The target was a nucleoid-associated protein, one of a class of proteins that associate with bacterial DNA. Its site was mostly helical, with neighbouring loops and a little strand, and mixed nonpolar patches with charged residues.

Target sequence: MFGDKLKAMQAIGSLMKNKEQLSEAGERIKAKIEAMRVEGEAGGGACRAVVNGKMKLLDLTMDPALLAGMAVDEKTRDLATSLIKDAINDATEKAQRRVQEEISKEAEDLGLGDLGGQLGGFLS

The starting design was a 63-residue minibinder with two helices: SHMTREEQIRTSRELIREKEREIVDLKRRLKNGDDEDKEELYSRLSRAVGMYQALKEILKRLQ

Computed backbone of the complex, before any changes:
């Protein structure tokens, strides 16, 4: 029937538009994740780390006095490595929240708000 | 290293006390040591003071 063919063609067109919108949203999320810069710190800023949304460590800095002490003293080495670990974990925990927020925001913009949390695991 | 916040605080306090003693010793040797390499002692003192100041800030933040 003519009306049935028209409905089918309109449904196909709608699916192709939705596929394009999802693909574009996916590309925006990937770009935001890669461009993301999240700082973590420990020891009053004595150790600082920067990661991106893929959890790649991009930068790590340490107070020069603490760094020098690591070469000489075991207690200082243990403190410094502990603070380094805390700074990196702080950065990655913050980055995980930022990634989830960006995915949820994109899902909401597409009318998929109740699926945003699940899409986070899907895109990683 | 496996350090809790309490262990970080305790270690920071211990290191501060160690640096305080080291600074006192280095100052005494600079004043009294004719046979000492003064340039080396000043360098060690500068590093010890820098480390002391960093540890004080770390401890302040941990508490």
């Amino acid at each position: 029937m003519f009306g049935d063919k028209l409905k089918a063609m309109q449904a196909i067109g709608s699916l192709m538009k939705n596929k394009e919108q999802l693909s574009e949203a996916g590309e925006r999320i990937k770009a935001k994740i890669e461009a993301m810069r999240v700082e973590g710190e420990a020891g009053g800023g004595a150790c600082r780390a920067v990661v991106n949304g893929k959890m790649k460590l991009l930068d790590l800095t340490m107070d020069p006095a603490l760094l020098a002490g690591m070469a000489v003293d075991e207690k200082t080495r243990d403190l410094a490595t502990s603070l380094i670990k805390d700074a990196i974990n702080d950065a990655t925990e913050k980055a995980q929240r930022r990634v989830q927020e960006e995915i949820s925001k994109e899902a909401e913009d597409l009318g998929l708000g109740d699926l945003g949390g699940q899409l986070g695991g899907f895109l990683s | 290293s496996h350090m809790t916040r309490e262990e970080q605080i305790r270690t920071s306090r211990e290191l501060i006390r160690e640096k305080e003693r080291e600074i006192v010793d280095l100052k005494r040797r600079l004043k009294n040591g004719d046979d000492e390499d003064k340039e080396e002692l000043y360098s060690r003192l500068s590093r010890a003071v820098g480390m002391y100041q960093a540890l004080k800030e770390i401890l302040k933040r941990l508490q």

Nothing was tested at the bench; all structures and outcomes were computed.

## Design 1

The binder received glutamine in place of Ile58 and leucine in place of Arg61, both on helix 2. Ile58 had rested against the target's Gly43, Ala46 and Leu83, and Arg61 against its Gly43 and Gly44. Owing to these changes, the predicted complex weakened greatly. No reliable binding arrangement emerged. Polar glutamine probably suited the nonpolar patch badly, although either change could have been responsible.

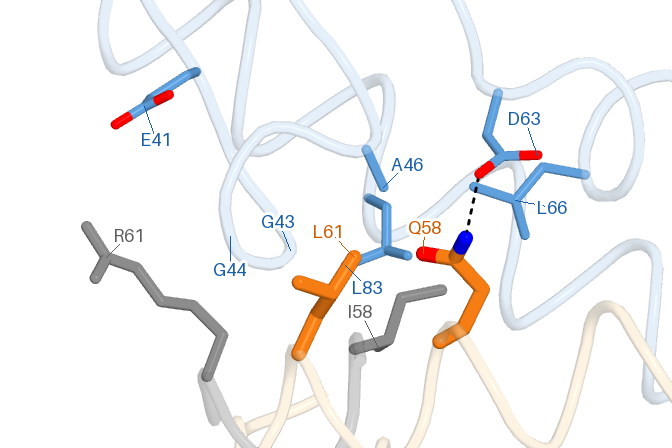
Glutamine in place of Ile58 and leucine in place of Arg61 near target Gly43, Gly44, Ala46 and Leu83, with old side chains gray, new ones orange and target residues blue. Here and below, any dashes link polar atoms that lie close in one sampled model; the discussion ignores those that don't recur across predictions.

## Design 2

Threonine went in place of Ser12, isoleucine in place of Lys27 and alanine in place of Met51. Ser12 had grazed target Leu79, Lys27 had no steady partner, and Met51, on helix 2, had covered target Ala65, Leu66 and Thr76. In this variant, predicted recognition of the target was poorer. The binder's placement became uncertain, perhaps because alanine could not reach the surface that methionine had covered.

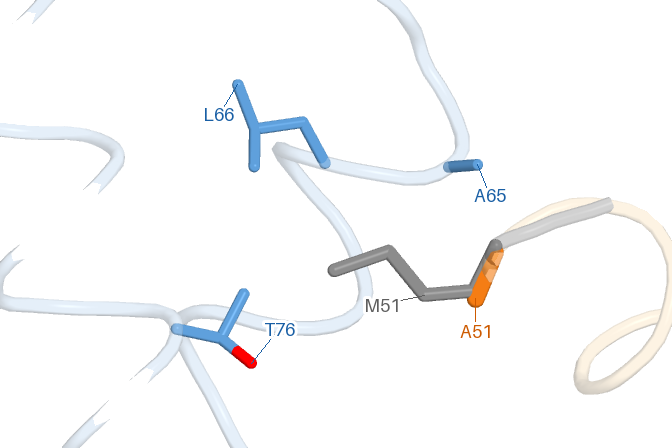
Alanine in place of Met51, overlaid on the earlier pose beside target Ala65, Leu66 and Thr76.

## Design 3

This design had tyrosine in place of Ser1 and lysine in place of Glu18. Ser1, in the opening loop, had brushed target Asp78, Thr81, Ser82 and Lys85. Glu18, on helix 1, had formed a salt bridge with target Lys75 while lying near target Asp73. Note: the pair was expected to weaken the complex. No dependable pose was found. Reversing the charge may have turned attraction to Lys75 into repulsion.

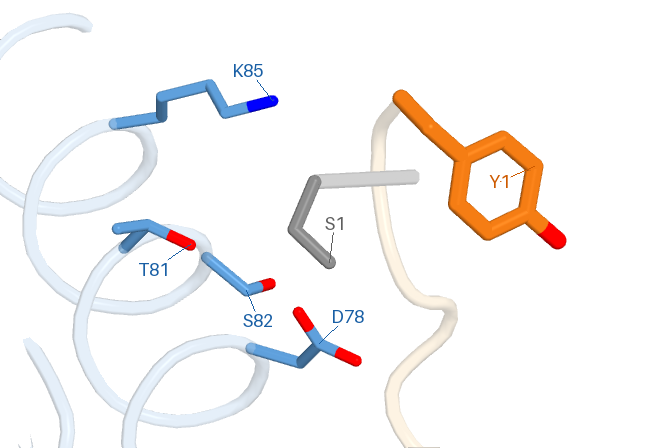
Tyrosine in place of Ser1, near target Asp78, Thr81, Ser82 and Lys85.

## Design 4

The changes were valine in place of Leu15, glutamine in place of Met51 and isoleucine in place of Leu55. Leu15, on helix 1, had leaned on target Lys75 and Thr76, Met51 had covered the target's Leu66 patch, and Leu55 had grazed its Leu79. Owing to the three changes, the modelled complex weakened. Its geometry was unresolved; shorter valine and more polar glutamine may both have eroded hydrophobic packing.

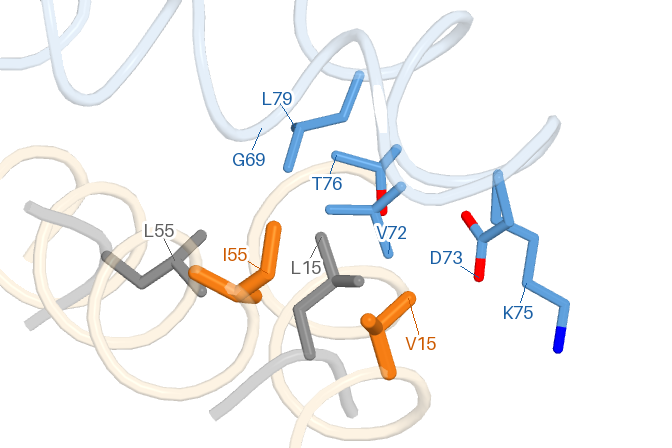
Valine in place of Leu15 and isoleucine in place of Leu55, near target Lys75, Thr76 and Leu79.

## Design 5

Threonine stood in place of both Met3 and Gln8. Met3 had lain against target Asp78 and Ser82, while Gln8, on helix 1, had touched target Leu79 and hydrogen-bonded to target Ser82 and Asp86. In the double threonine variant, computed recognition was far poorer. The binder could not be placed reliably. Threonine can form hydrogen bonds, but was probably too short to reach the same partners.

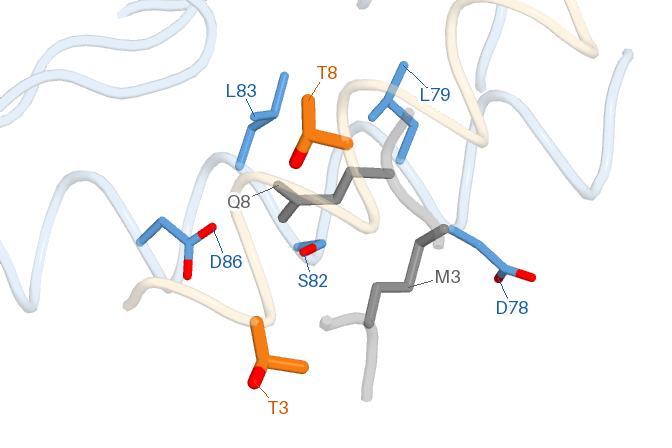
Threonine in place of Met3 and Gln8, near target Asp78, Leu79, Ser82 and Asp86.

## Design 6

Asparagine went in place of His2, in the opening loop, and aspartate in place of Gly50, on helix 2. The old residues had only skimmed target Lys85 and Ala65, respectively. Note: these changes were expected to strengthen the complex greatly, and this became the running best. Both new residues stayed peripheral. Binder Ser1 gained a backbone hydrogen bond to target Thr81, while binder Met51 lost contact with target Thr76. These shifts did not explain so large a gain.

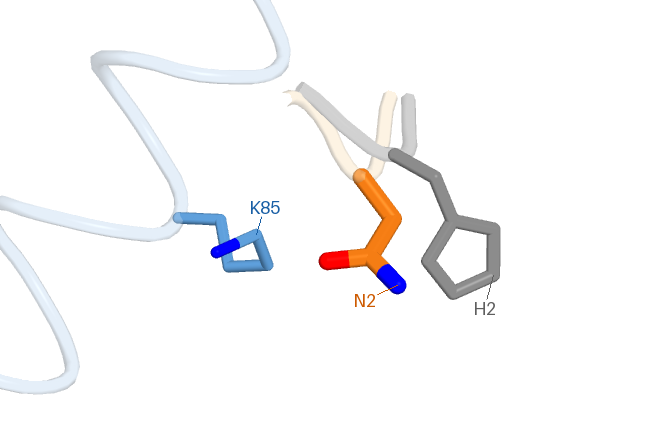
Asparagine in place of His2, near target Lys85.

## Design 7

The running best received threonine in place of Ser12, at the edge of target Leu79, and glycine in place of Met51, which still covered target Ala65 and Leu66. Owing to this pair, the predicted complex weakened sharply. No trustworthy arrangement remained. Glycine removed the side chain altogether and may also have loosened helix 2.

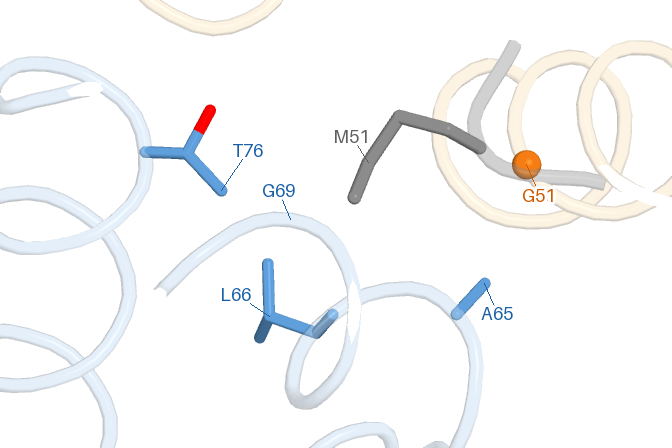
Glycine in place of Met51, near target Ala65 and Leu66.

## Design 8

This design had glutamine in place of Ser1, phenylalanine in place of Leu15 and glutamate in place of Leu55. On the target, Ser1 had engaged Asp78 and Thr81, Leu15 had met Lys75 and Thr76, and Leu55 had brushed Leu79. In this variant, modelled recognition was much poorer. The pose was uncertain, but a bulky ring at position 15 or a charge beside nonpolar Leu79 could have been costly.

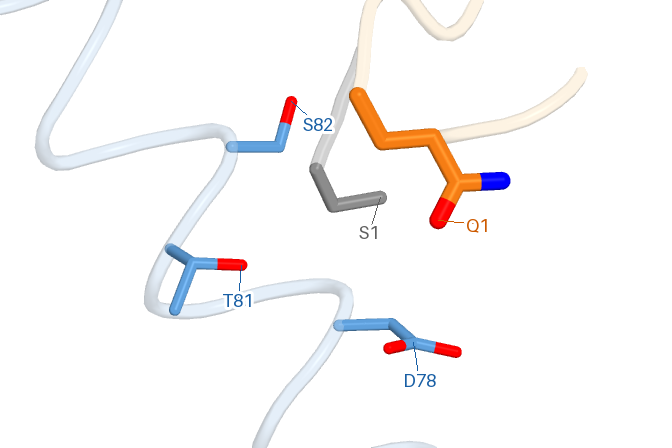
Glutamine in place of Ser1, overlaid on the earlier pose beside target Asp78, Thr81 and Ser82.

## Design 9

Threonine in place of Ser12, beside target Leu79, now accompanied glutamine in place of Met51, which had rested on target Ala65 and Leu66. Note: the combination was expected to weaken the complex greatly. Thr12 remained marginal, Gln51 kept Ala65 but lost Leu66, and binder Arg61 slipped off target Gly43. Since glutamine is about as long as methionine, this suggested that position 51 needed nonpolar character as well as reach.

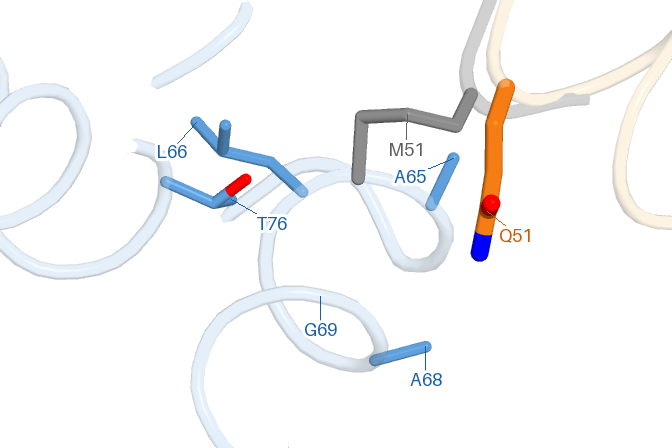
Glutamine in place of Met51, near target Ala65 and Leu66.

## Design 10

The changes were tryptophan in place of Asn2, valine in place of Gln8 and threonine in place of Ile58. On the target, Asn2 had skimmed Lys85, Gln8 had bonded to Ser82 and Asp86, and Ile58 had nestled among Gly43, Ala46, Leu66 and Leu83. Owing to these changes, the computed complex weakened severely. No clear docking emerged. Valine's inability to make side-chain hydrogen bonds and threonine's smaller nonpolar surface were both plausible causes.

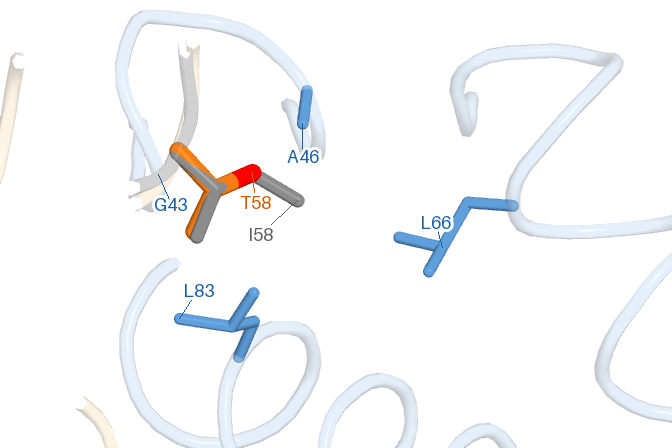
Threonine in place of Ile58, overlaid on the earlier pose beside target Gly43, Ala46, Leu66 and Leu83.

## Design 11

Threonine went in place of Ser12, leucine in place of Ala54 and alanine in place of Arg61. Ser12 had grazed target Leu79, and Ala54, on helix 2, had hardly reached target Asp63 and Ala65. Arg61 had paired with target Glu41 and lain over its Gly43 and Gly44. In this variant, predicted recognition was better, and all three changes were carried forward.

Leu54 pressed against target Asp63, Ala65 and Leu66, while Ala61 kept only Gly43 and Thr12 stayed marginal. Binder Met51 and Ile58 gave up Ala65 and Leu66, respectively. Leucine probably filled underused space, though it was not tested alone.

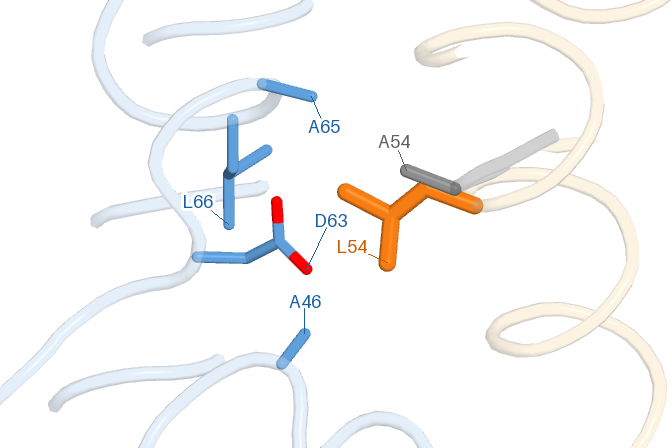
Leucine in place of Ala54, near target Ala46, Asp63, Ala65 and Leu66.

## Design 12

Helix 1 received tyrosine in place of Glu14 and aspartate in place of Leu15. Both old residues had held target Lys75, one by a salt bridge and the other by packing. Note: the pair was expected to weaken the complex greatly. The binder found no settled position. Lysine has a charged tip and a nonpolar stem, and the original pair probably matched both.

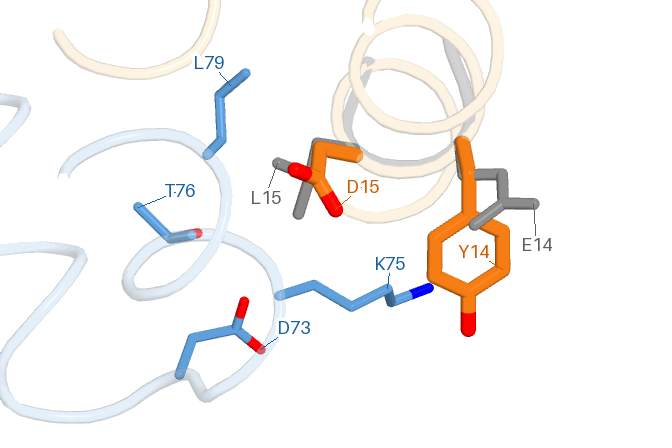
Tyrosine in place of Glu14 and aspartate in place of Leu15, overlaid on the earlier pose beside target Asp73, Lys75 and Thr76.

## Design 13

Alanine stood in place of Thr11, which had brushed target Lys75 and Leu79, and tyrosine in place of Asp50, which had brushed target Ala65. Owing to these changes, the predicted complex weakened. Tyr50 hydrogen-bonded to target Asp63 and, along with binder Met51, contacted Ala65, but binder Leu54 lost target Ala65 and Leu66. The ring may have displaced more valuable packing.

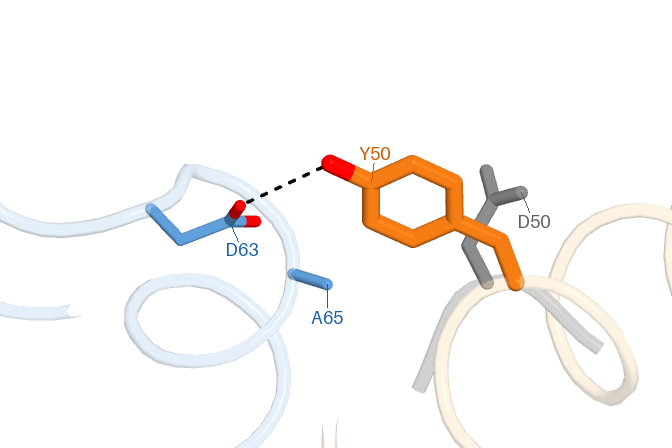
Tyrosine in place of Asp50, near target Asp63 and Ala65.

## Design 14

Three starting residues returned: histidine in place of Asn2, glycine in place of Asp50 and alanine in place of Leu54. Asn2 and Asp50 had skimmed target Lys85 and Ala65, whereas Leu54 had covered target Asp63, Ala65 and Leu66. In this variant, computed recognition was poorer. Ala54 scarcely reached the target. That loss may have outweighed new contacts from binder Ser1 and Ile58 to target Lys85 and Leu66, though the other reversions could have contributed.

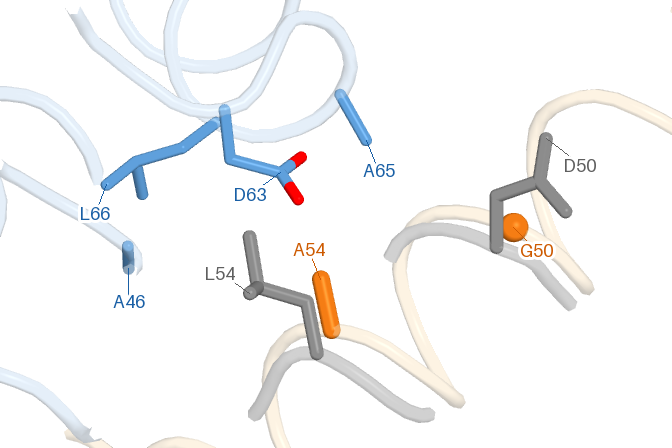
Alanine in place of Leu54 and glycine in place of Asp50, near target Asp63, Ala65 and Leu66.

## Design 15

Leucine went in place of Thr12, at the fringe of target Leu79, and histidine in place of Leu54, which had covered target Asp63, Ala65 and Leu66. Note: these changes were expected to weaken the complex. Leu12 settled onto Leu79 and His54 hydrogen-bonded to Asp63, but position 54 lost Leu66 and binder Ile58 lost target Leu83. Again, a new hydrogen bond apparently failed to repay lost nonpolar contact.

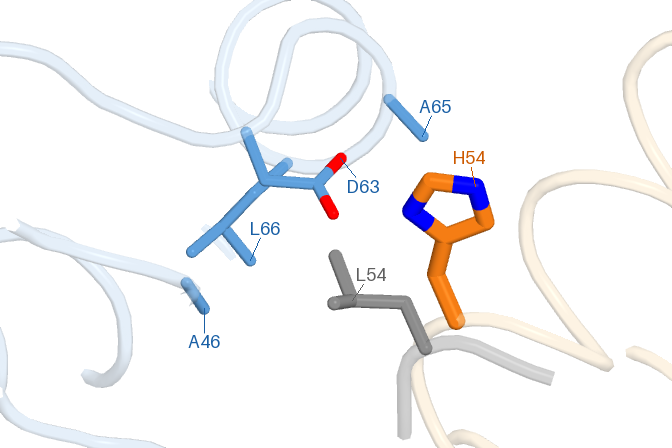
Histidine in place of Leu54, near target Asp63, Ala65 and Leu66.

## Design 16

Helix 1 received alanine in place of Glu6 and lysine in place of Arg13, and helix 2 arginine in place of Glu57. None of the old residues had touched the target steadily. Owing to these changes, the modelled complex strengthened, and this became the running best. Arg57 formed a salt bridge with target Asp63, and binder Ser1 gained contact with target Ser82. Ala6 and Lys13 found no partners, making the charge reversal the likeliest contributor.

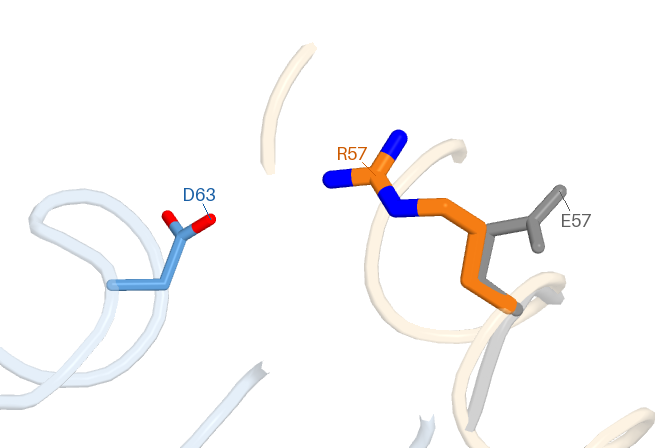
Arginine in place of Glu57, near target Asp63.

## Design 17

Serine returned in place of Thr12, which had grazed target Leu79, with aspartate in place of Ser43, a helix 2 residue without steady target contact. In this variant, predicted recognition was about the same, and the running best was retained. Ser12 still grazed Leu79 and Asp43 gained no partner, suggesting that these side chains mattered little.

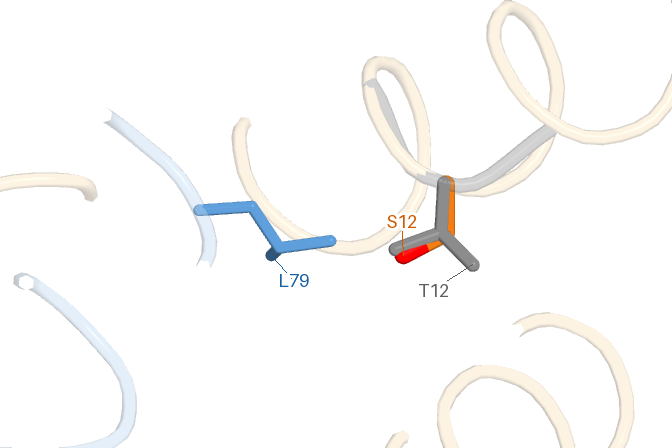
Serine in place of Thr12, near target Leu79.

## Design 18

The changes were tryptophan in place of Gln8, serine in place of Asp50 and valine in place of Leu55. Gln8 had bonded to target Ser82 and Asp86, while the others had lightly touched target Ala65 and Leu79. Note: this set was expected to weaken the complex greatly. No convincing pose emerged. Bulky tryptophan probably could not reproduce glutamine's hydrogen bonds.

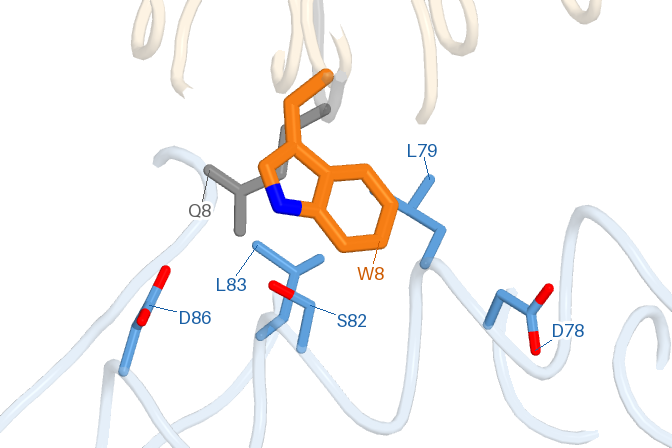
Tryptophan in place of Gln8, near target Leu79, Ser82 and Asp86.

## What the predictions favored

Design 16 was the best overall, with a confidently modelled interface and far better predicted binding than the start. It carried Asn2, Ala6, Thr12, Lys13, Asp50, Leu54, Arg57 and Ala61.

Final sequence: SNMTRAEQIRTTKELIREKEREIVDLKRRLKNGDDEDKEELYSRLSRAVDMYQLLKRILKALQ

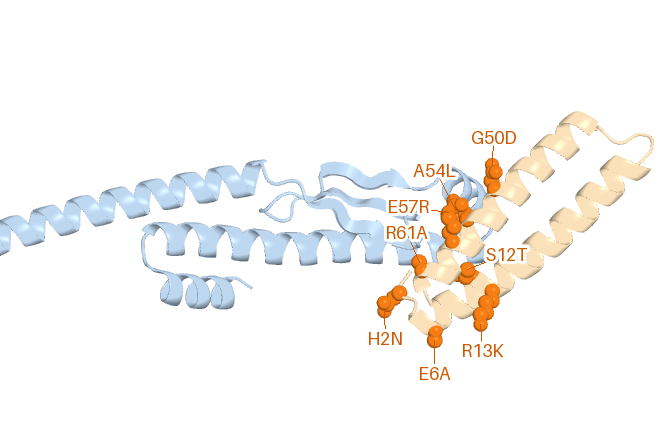
The final complex, with the target pale blue, the binder pale orange and side chains differing from the start as orange spheres.

Because changes always came in groups, each position's preference remained an inference. On binder helix 2, the predictions favored substantial nonpolar side chains, Met51, Leu54 and Ile58, facing the target surface around Ala46, Ala65, Leu66 and Leu83, with positive Arg57 opposite target Asp63. On helix 1, they favored Gln8 for hydrogen bonds to target Ser82 and Asp86, and nonpolar Leu15 with acidic Glu14 and Glu18 around target Lys75. Binder Ser1 and Met3 covered target Asp78 and Ser82, while Asn2 and Asp50 were favored as a pair for unclear reasons.

The predictions argued against shrinking the binder's nonpolar anchors or making them polar, replacing Gln8, removing the acids around target Lys75, and trading hydrophobic packing for an extra hydrogen bond.